The site on this bacterial YlxR family protein poses a mixed chemical problem: a binder has to cover valines and cysteines while accommodating threonine hydroxyls, backbone groups and charges of both signs. The starting design is a helical minibinder of 77 residues. All structures and outcomes here come from computation, not measurement.

Target sequence: MTEQGTHTKRQRTCISCGVTTDKATLMRIVRTPKGTPEFDAGGRAAGRGAYVCSSECFAAAMKKKKLDRALKTTLDSDDYERIAACVASYEREVRE

Starting binder: SRIMRKLRRIIRKNRRMARALRRGEFSRRIRREARELIRESHRAIHKYAKMKKYKKLAQEVMNNLNIVINLYRANAQ

Predicted complex (target, then binder):
């Protein structure tokens, strides 16, 4: 079978809306080896990851605790506030 | 349906934007239009991708949006 770009790209599914696409266009939240939940702007951080496609999907995942389930850890309000700020900043950069 | 027509229109907008970006068009107007289209596309995906009737078209919106985002980044370097 002839190779195509989509066959060589790593695909991931948004935990909120369920669409699947190239992971480079999704936002990644990771549980680091230290156990700390972080926004992973570069997409390369070590640890268990969860993906969302937009700030709207992130907000829905937060309300429904989908990040806690996907990362297999408990996120507190400070974790959510910290990561939400990163998500907002990341989307602003694309808009600029 | 009206929602199906909306999703198909967003797909067409993304295809047109992709063609412009492939040609290297990256004026202030094009950048503004691309950012607006990205927001519109994300909002539609978020709203409709979980609904069984619209999931296939919402996925197609995302596929075309992915191309636009990659081309936008390539032009913005």
């Amino acid at each position: 079978m002839t190779e195509q770009g989509t066959h060589t790209k790593r695909q991931r599914t948004c935990i909120s809306c369920g669409v699947t696409t190239d992971k480079a266009t999704l936002m990644r939240i990771v549980r680091t080896p230290k156990g700390t939940p972080e926004f992973d702007a570069g997409g390369r951080a070590a640890g268990r990851g969860a993906y969302v496609c937009s700030s709207e999907c992130f907000a829905a995942a937060m309300k429904k605790k989908k990040l806690d389930r996907a990362l297999k850890t408990t996120l507190d309000s400070d974790d959510y506030e910290r990561i939400a700020a990163c998500v907002a900043s990341y989307e602003r950069e694309v808009r600029e | 349906s009206r929602i199906m027509r909306k999703l198909r229109r967003i797909i067409r907008k993304n295809r047109r934007m992709a063609r412009a970006l492939r040609r290297g068009e990256f004026s202030r107007r094009i950048r503004r239009e691309a950012r607006e289209l990205i927001r519109e596309s994300h909002r539609a995906i978020h709203k409709y991708a979980k609904m069984k009737k619209y999931k296939k078209l919402a996925q197609e919106v995302m596929n075309n949006l992915n191309i636009v985002i990659n081309l936008y980044r390539a032009n913005a370097q």

The binder meets the target with helices 2 and 3 and the loop between them. Each trial is compared with the reference, the best design up to that point. Substitutions are always in the binder.

## Trial 1: N70L

According to the prediction, N70L makes the binder better at holding the target. Asn70, in helix 3, only grazes the target's Lys9, Asp22 and Thr25. Leucine packs against Thr25, whose methyl group plausibly suits a nonpolar neighbour, and the binder's Asn66 gains a hydrogen bond to the target's Thr21. N70L enters the reference.

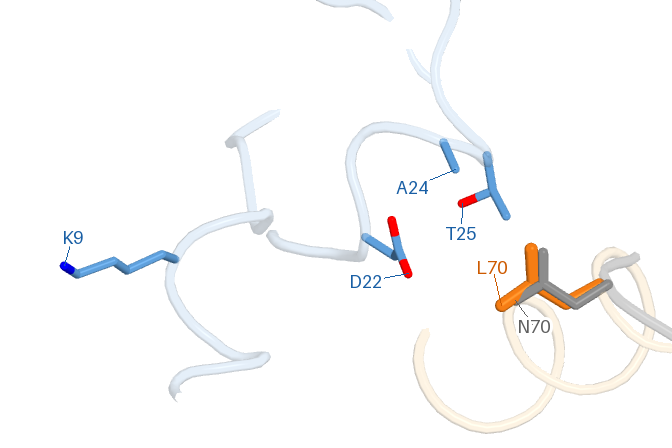
N70L (old side chain gray, new one orange) with the target's Lys9, Asp22, Ala24 and Thr25 in blue. Each close-up shows one of several predicted models, with close polar atoms joined by dashes; the text goes by what most predictions agree on, which may be fewer bonds.

## Trial 2: R73Y

The predicted effect of R73Y on affinity is strongly detrimental. Arg73, in helix 3, hydrogen-bonds to the target's Tyr90 and Ala24 backbone. With tyrosine there is no reliable placement of the binder. A rigid ring probably cannot bridge these partners as a long, flexible donor can.

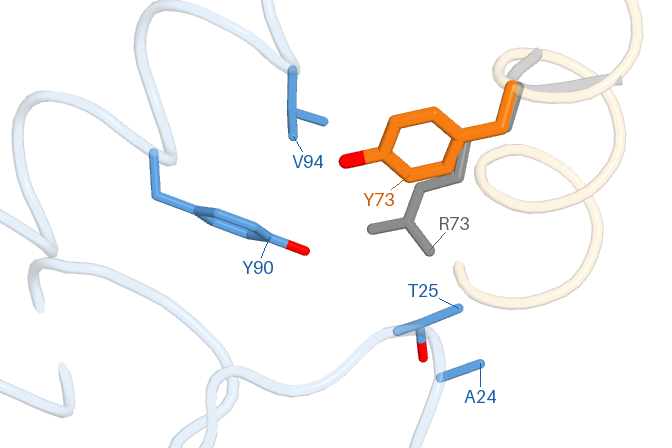
R73Y laid onto the reference pose, with the target's Ala24, Thr25, Tyr90 and Val94.

## Trial 3: N66R

Against the reference, N66R is computed to bind worse. Asn66, in helix 3, hydrogen-bonds to the target's Thr21 and Thr25. Arginine keeps the packing on Thr25 and forms a salt bridge with the target's Asp22, but loses both hydrogen bonds. The ion pair apparently does not repay that loss.

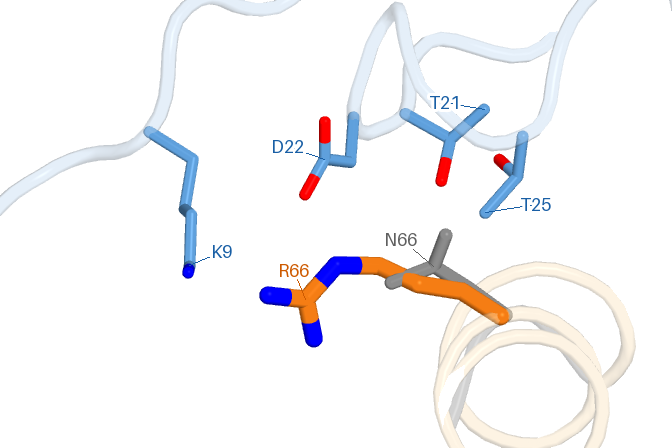
N66R with the target's Lys9, Thr21, Asp22 and Thr25.

## Trial 4: A49S

The modelled binding outcome for A49S is a large loss. Ala49, in helix 2, rests on the target's Cys17. Serine keeps that contact and adds a hydrogen bond to the Cys17 backbone, while the binder's Lys50 and Tyr72 gain bonds to the backbones of the target's Ser16 and Arg95. These contacts do not explain the loss, though stripping water from a hydroxyl may be costly here, and serine favors a helix less than alanine does.

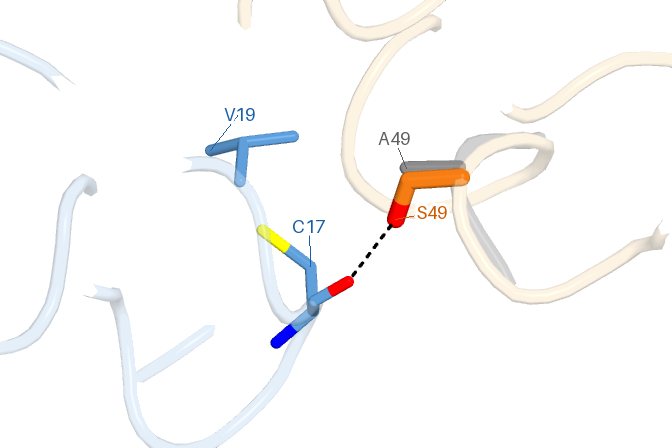
A49S with the target's Cys17 and Val19.

## Trial 5: R35D

For R35D, the model expects binding to fall sharply. Arg35, in helix 2, lies against the target's Arg95 and hydrogen-bonds to its backbone. The aspartate variant finds no dependable pose. An acid might seem a good partner for Arg95, but aspartate is short and cannot donate to a backbone carbonyl, which may be what matters.

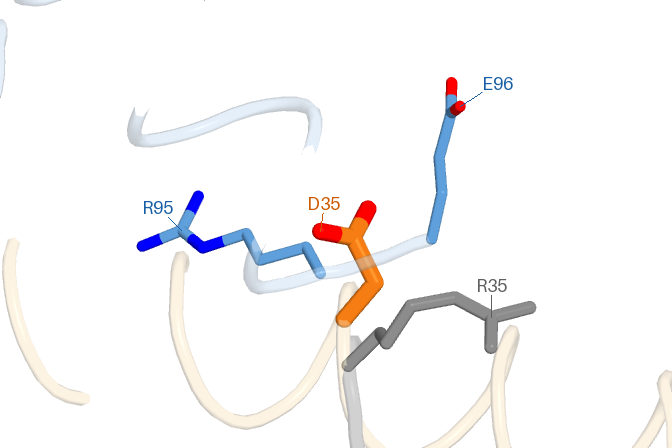
R35D with the target's Arg95 and Glu96.

## Trial 6: H42K+N66S+L70N

The H42K+N66S+L70N variant's predicted affinity sinks far below the reference. In the reference, His42 of helix 2 hydrogen-bonds to the target's Cys53 backbone and packs on Ser54, while the binder's Asn66 and Leu70 hold the threonine patch. In the variant the binder shifts, and none of the three new residues keeps a steady contact. This trial cannot apportion the loss among them.

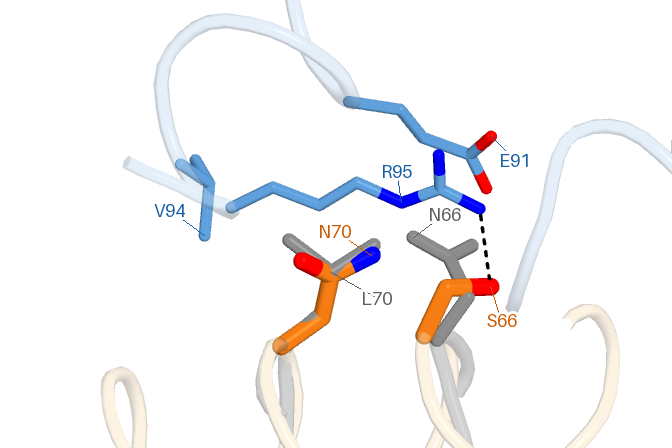
N66S and L70N, with the old binder laid onto the new pose, and the target's Glu91, Val94 and Arg95.

## Trial 7: H42Q

According to the prediction, H42Q weakens the binder's hold. Glutamine still packs on the target's Ser54 but lacks histidine's hydrogen bond to the Cys53 backbone. The ring may present its donor more precisely than a flexible amide does.

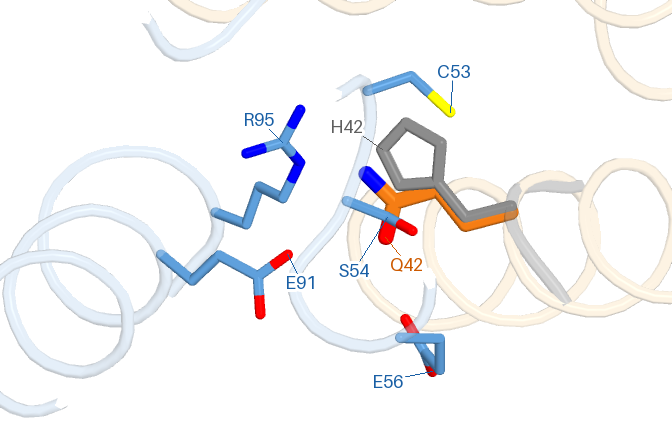
H42Q with the target's Cys53, Ser54, Glu56, Glu91 and Arg95.

## Trial 8: K50A

The expected effect of K50A on affinity is detrimental. Lys50, in the loop, packs on the target's Cys17 while sitting near its Lys64 and Lys66. Alanine removes the like-charge pairing but hardly reaches Cys17. Packing by lysine's methylene groups seems to be worth more than the repulsion costs.

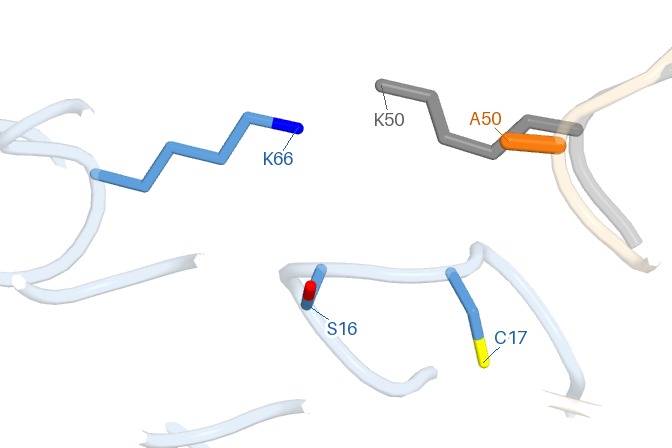
K50A with the target's Ser16, Cys17 and Lys66.

## Trial 9: M62F

Compared with the reference, M62F is computed to bind far worse. Met62, in helix 3, lies across the target's Val19 and Thr21. Phenylalanine leaves the binder without a trustworthy pose. Both side chains are hydrophobic, so shape is the likely cause: methionine can bend along a strand where a ring cannot.

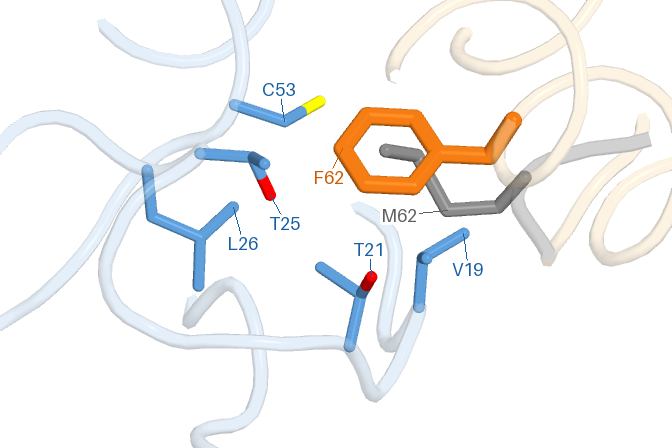
M62F with the target's Val19, Thr21, Thr25, Leu26 and Cys53.

## Trial 10: R35A+R39V+I69W

The predicted binding outcome for R35A+R39V+I69W is a heavy loss. In the reference, Arg35 and Arg39 of helix 2 sit by the target's Arg95, and Ile69 of helix 3 packs on its Thr25. The variant has no convincing pose. Losing the Arg35 hydrogen bond and crowding Thr25 with tryptophan are both plausible causes, but no substitution is isolated.

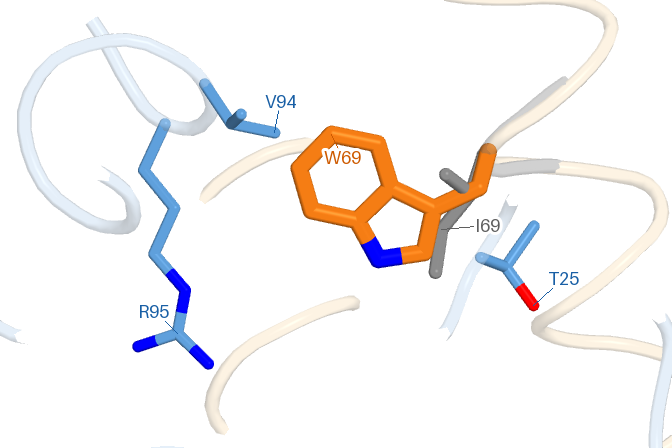
I69W laid onto the reference pose, with the target's Thr25, Val94 and Arg95.

## Trial 11: N66S

For N66S, the model expects binding to rise. Like asparagine, serine hydrogen-bonds to the target's Thr21 and Thr25 and packs on Thr25, so the contacts alone do not explain the gain. Given the arginine result, a small polar group may simply fit best. The loss in trial 6 therefore seems to require the other substitutions made there. N66S joins N70L in the reference.

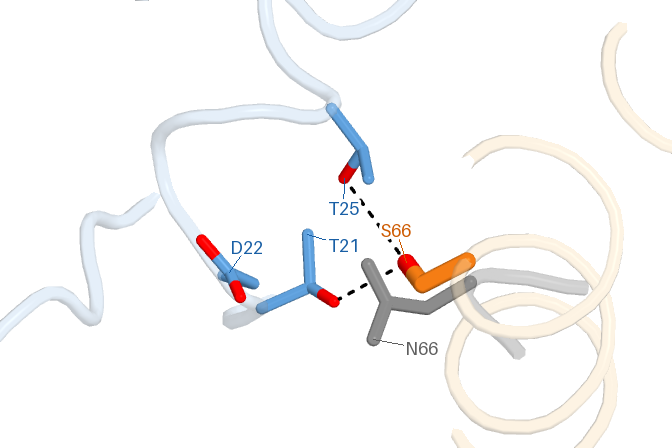
N66S with the target's Thr21, Asp22 and Thr25.

## Trial 12: A20K

The A20K variant's computed affinity stays about level with the reference. Position 20 is in helix 1, where neither alanine nor lysine makes lasting contact with the target. The substitution is not kept.

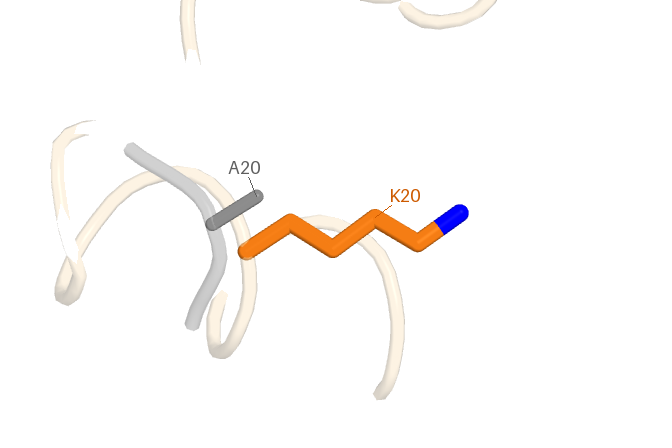
A20K, with no target residue close enough to draw.

## Trial 13: Q59D

According to the prediction, Q59D makes the binder much worse at holding the target. Gln59, in helix 3, packs on the target's Val19 and hydrogen-bonds to the Thr20 backbone. Aspartate loses the bond and only brushes Val19, probably because it is shorter and has no side-chain donor to offer the strand.

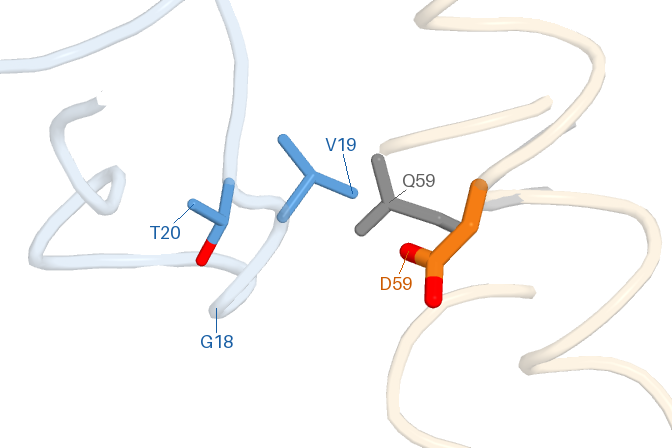
Q59D with the target's Gly18, Val19 and Thr20.

## Trial 14: R16E

Essentially no effect on affinity is expected from R16E. Neither residue engages the target from this position in helix 1. The binder's His42 picks up a hydrogen bond to the target's Arg95, without evident benefit, and the reference stands.

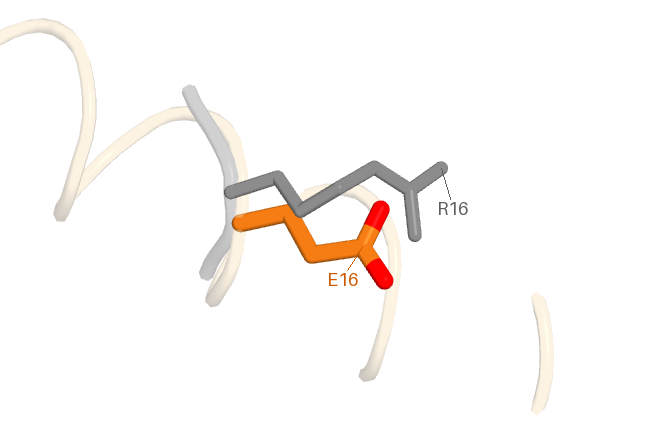
R16E, with no target residue near enough to show.

## Trial 15: K13E+K52P+I67P

Against the reference, K13E+K52P+I67P is computed to bind better. Position 13 is in helix 1, positions 52 and 67 are in helix 3, and none steadily contacts the target before or after. Elsewhere, the binder's Ile38 gains packing on the target's Val94 and Arg95, Arg39 gains a hydrogen bond to the Arg95 backbone, and Ser66 loses its packing on Thr25. The effect is presumably indirect. Prolines can cap or bend a helix and might reseat the binder, but no single substitution can be credited. All three are carried forward.

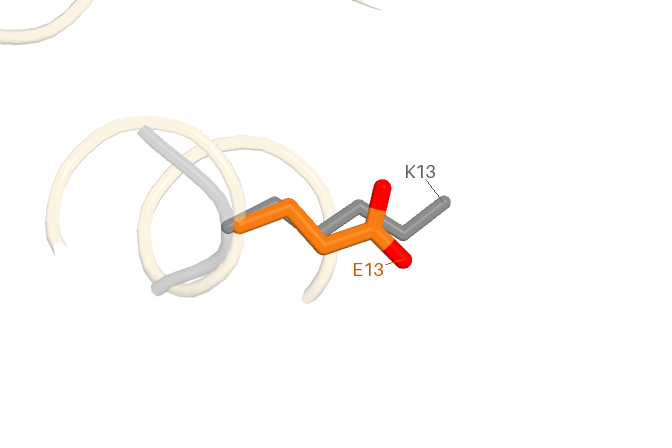
K13E, with no target residue within drawing range.

## Trial 16: R43E

The modelled binding outcome for R43E is roughly a wash. Arg43, in helix 2, packs on the target's Glu56 and forms a salt bridge with it, but also lies near the target's Arg95. Glutamate trades these contacts for a like-charge pairing with Glu56, while the binder's Ser66 regains its packing on Thr25. The changes may offset one another, or the salt bridge may contribute little. Arg43 stays.

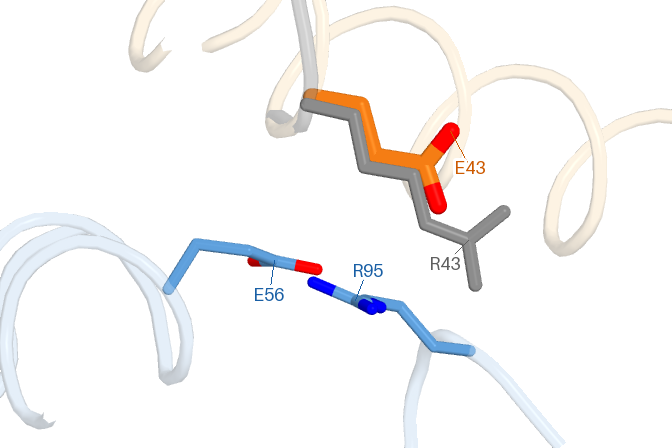
R43E with the target's Glu56 and Arg95.

## The final design

The best design is the one from trial 15, carrying K13E+K52P+N66S+I67P+N70L. It is predicted to bind far better than the start, with a confidently modelled interface.

Final binder: SRIMRKLRRIIRENRRMARALRRGEFSRRIRREARELIRESHRAIHKYAKMPKYKKLAQEVMNNLSPVILLYRANAQ

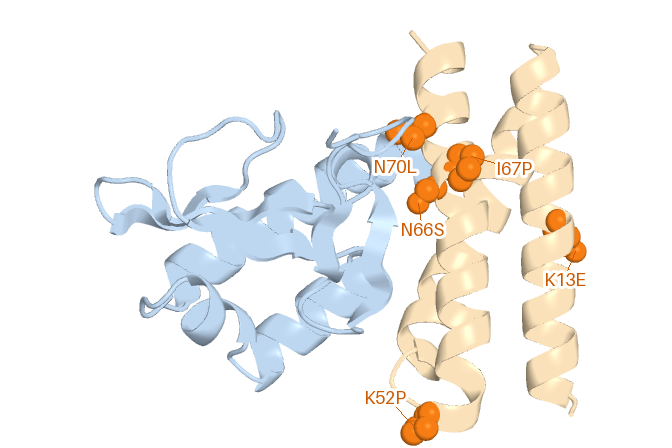
The final complex, with the target pale blue, the binder pale orange and side chains that differ from the start as orange spheres.

## What this target wants

The predictions favor binder side chains that can donate hydrogen bonds to the target's backbone: Arg35 toward Arg95 and Glu96, His42 toward Cys53, Gln59 toward Thr20, and Arg73 toward Ala24 and also the Tyr90 side chain. Around these they favor closely fitted packing, with small, nonpolar Ala49 and long Lys50 on the target's Cys17, flexible Met62 over Val19 and Thr21, and Leu70 on Ala24 and Thr25. Binder position 66 does best with a small polar residue facing Thr21. The binder's Ile38, Arg39, Ile45, His46, Ile69 and Tyr72 also make contact, but none is tested alone.

The predictions disfavor aromatic replacements at binder positions 62 and 73, aspartate at 35 and 59, serine at 49, alanine at 50, glutamine at 42 and arginine at 66. Charge changes at 16, 20 and 43 are tolerated. Across these trials, the models reward fit and backbone hydrogen bonding by the existing donors more than charge pairing.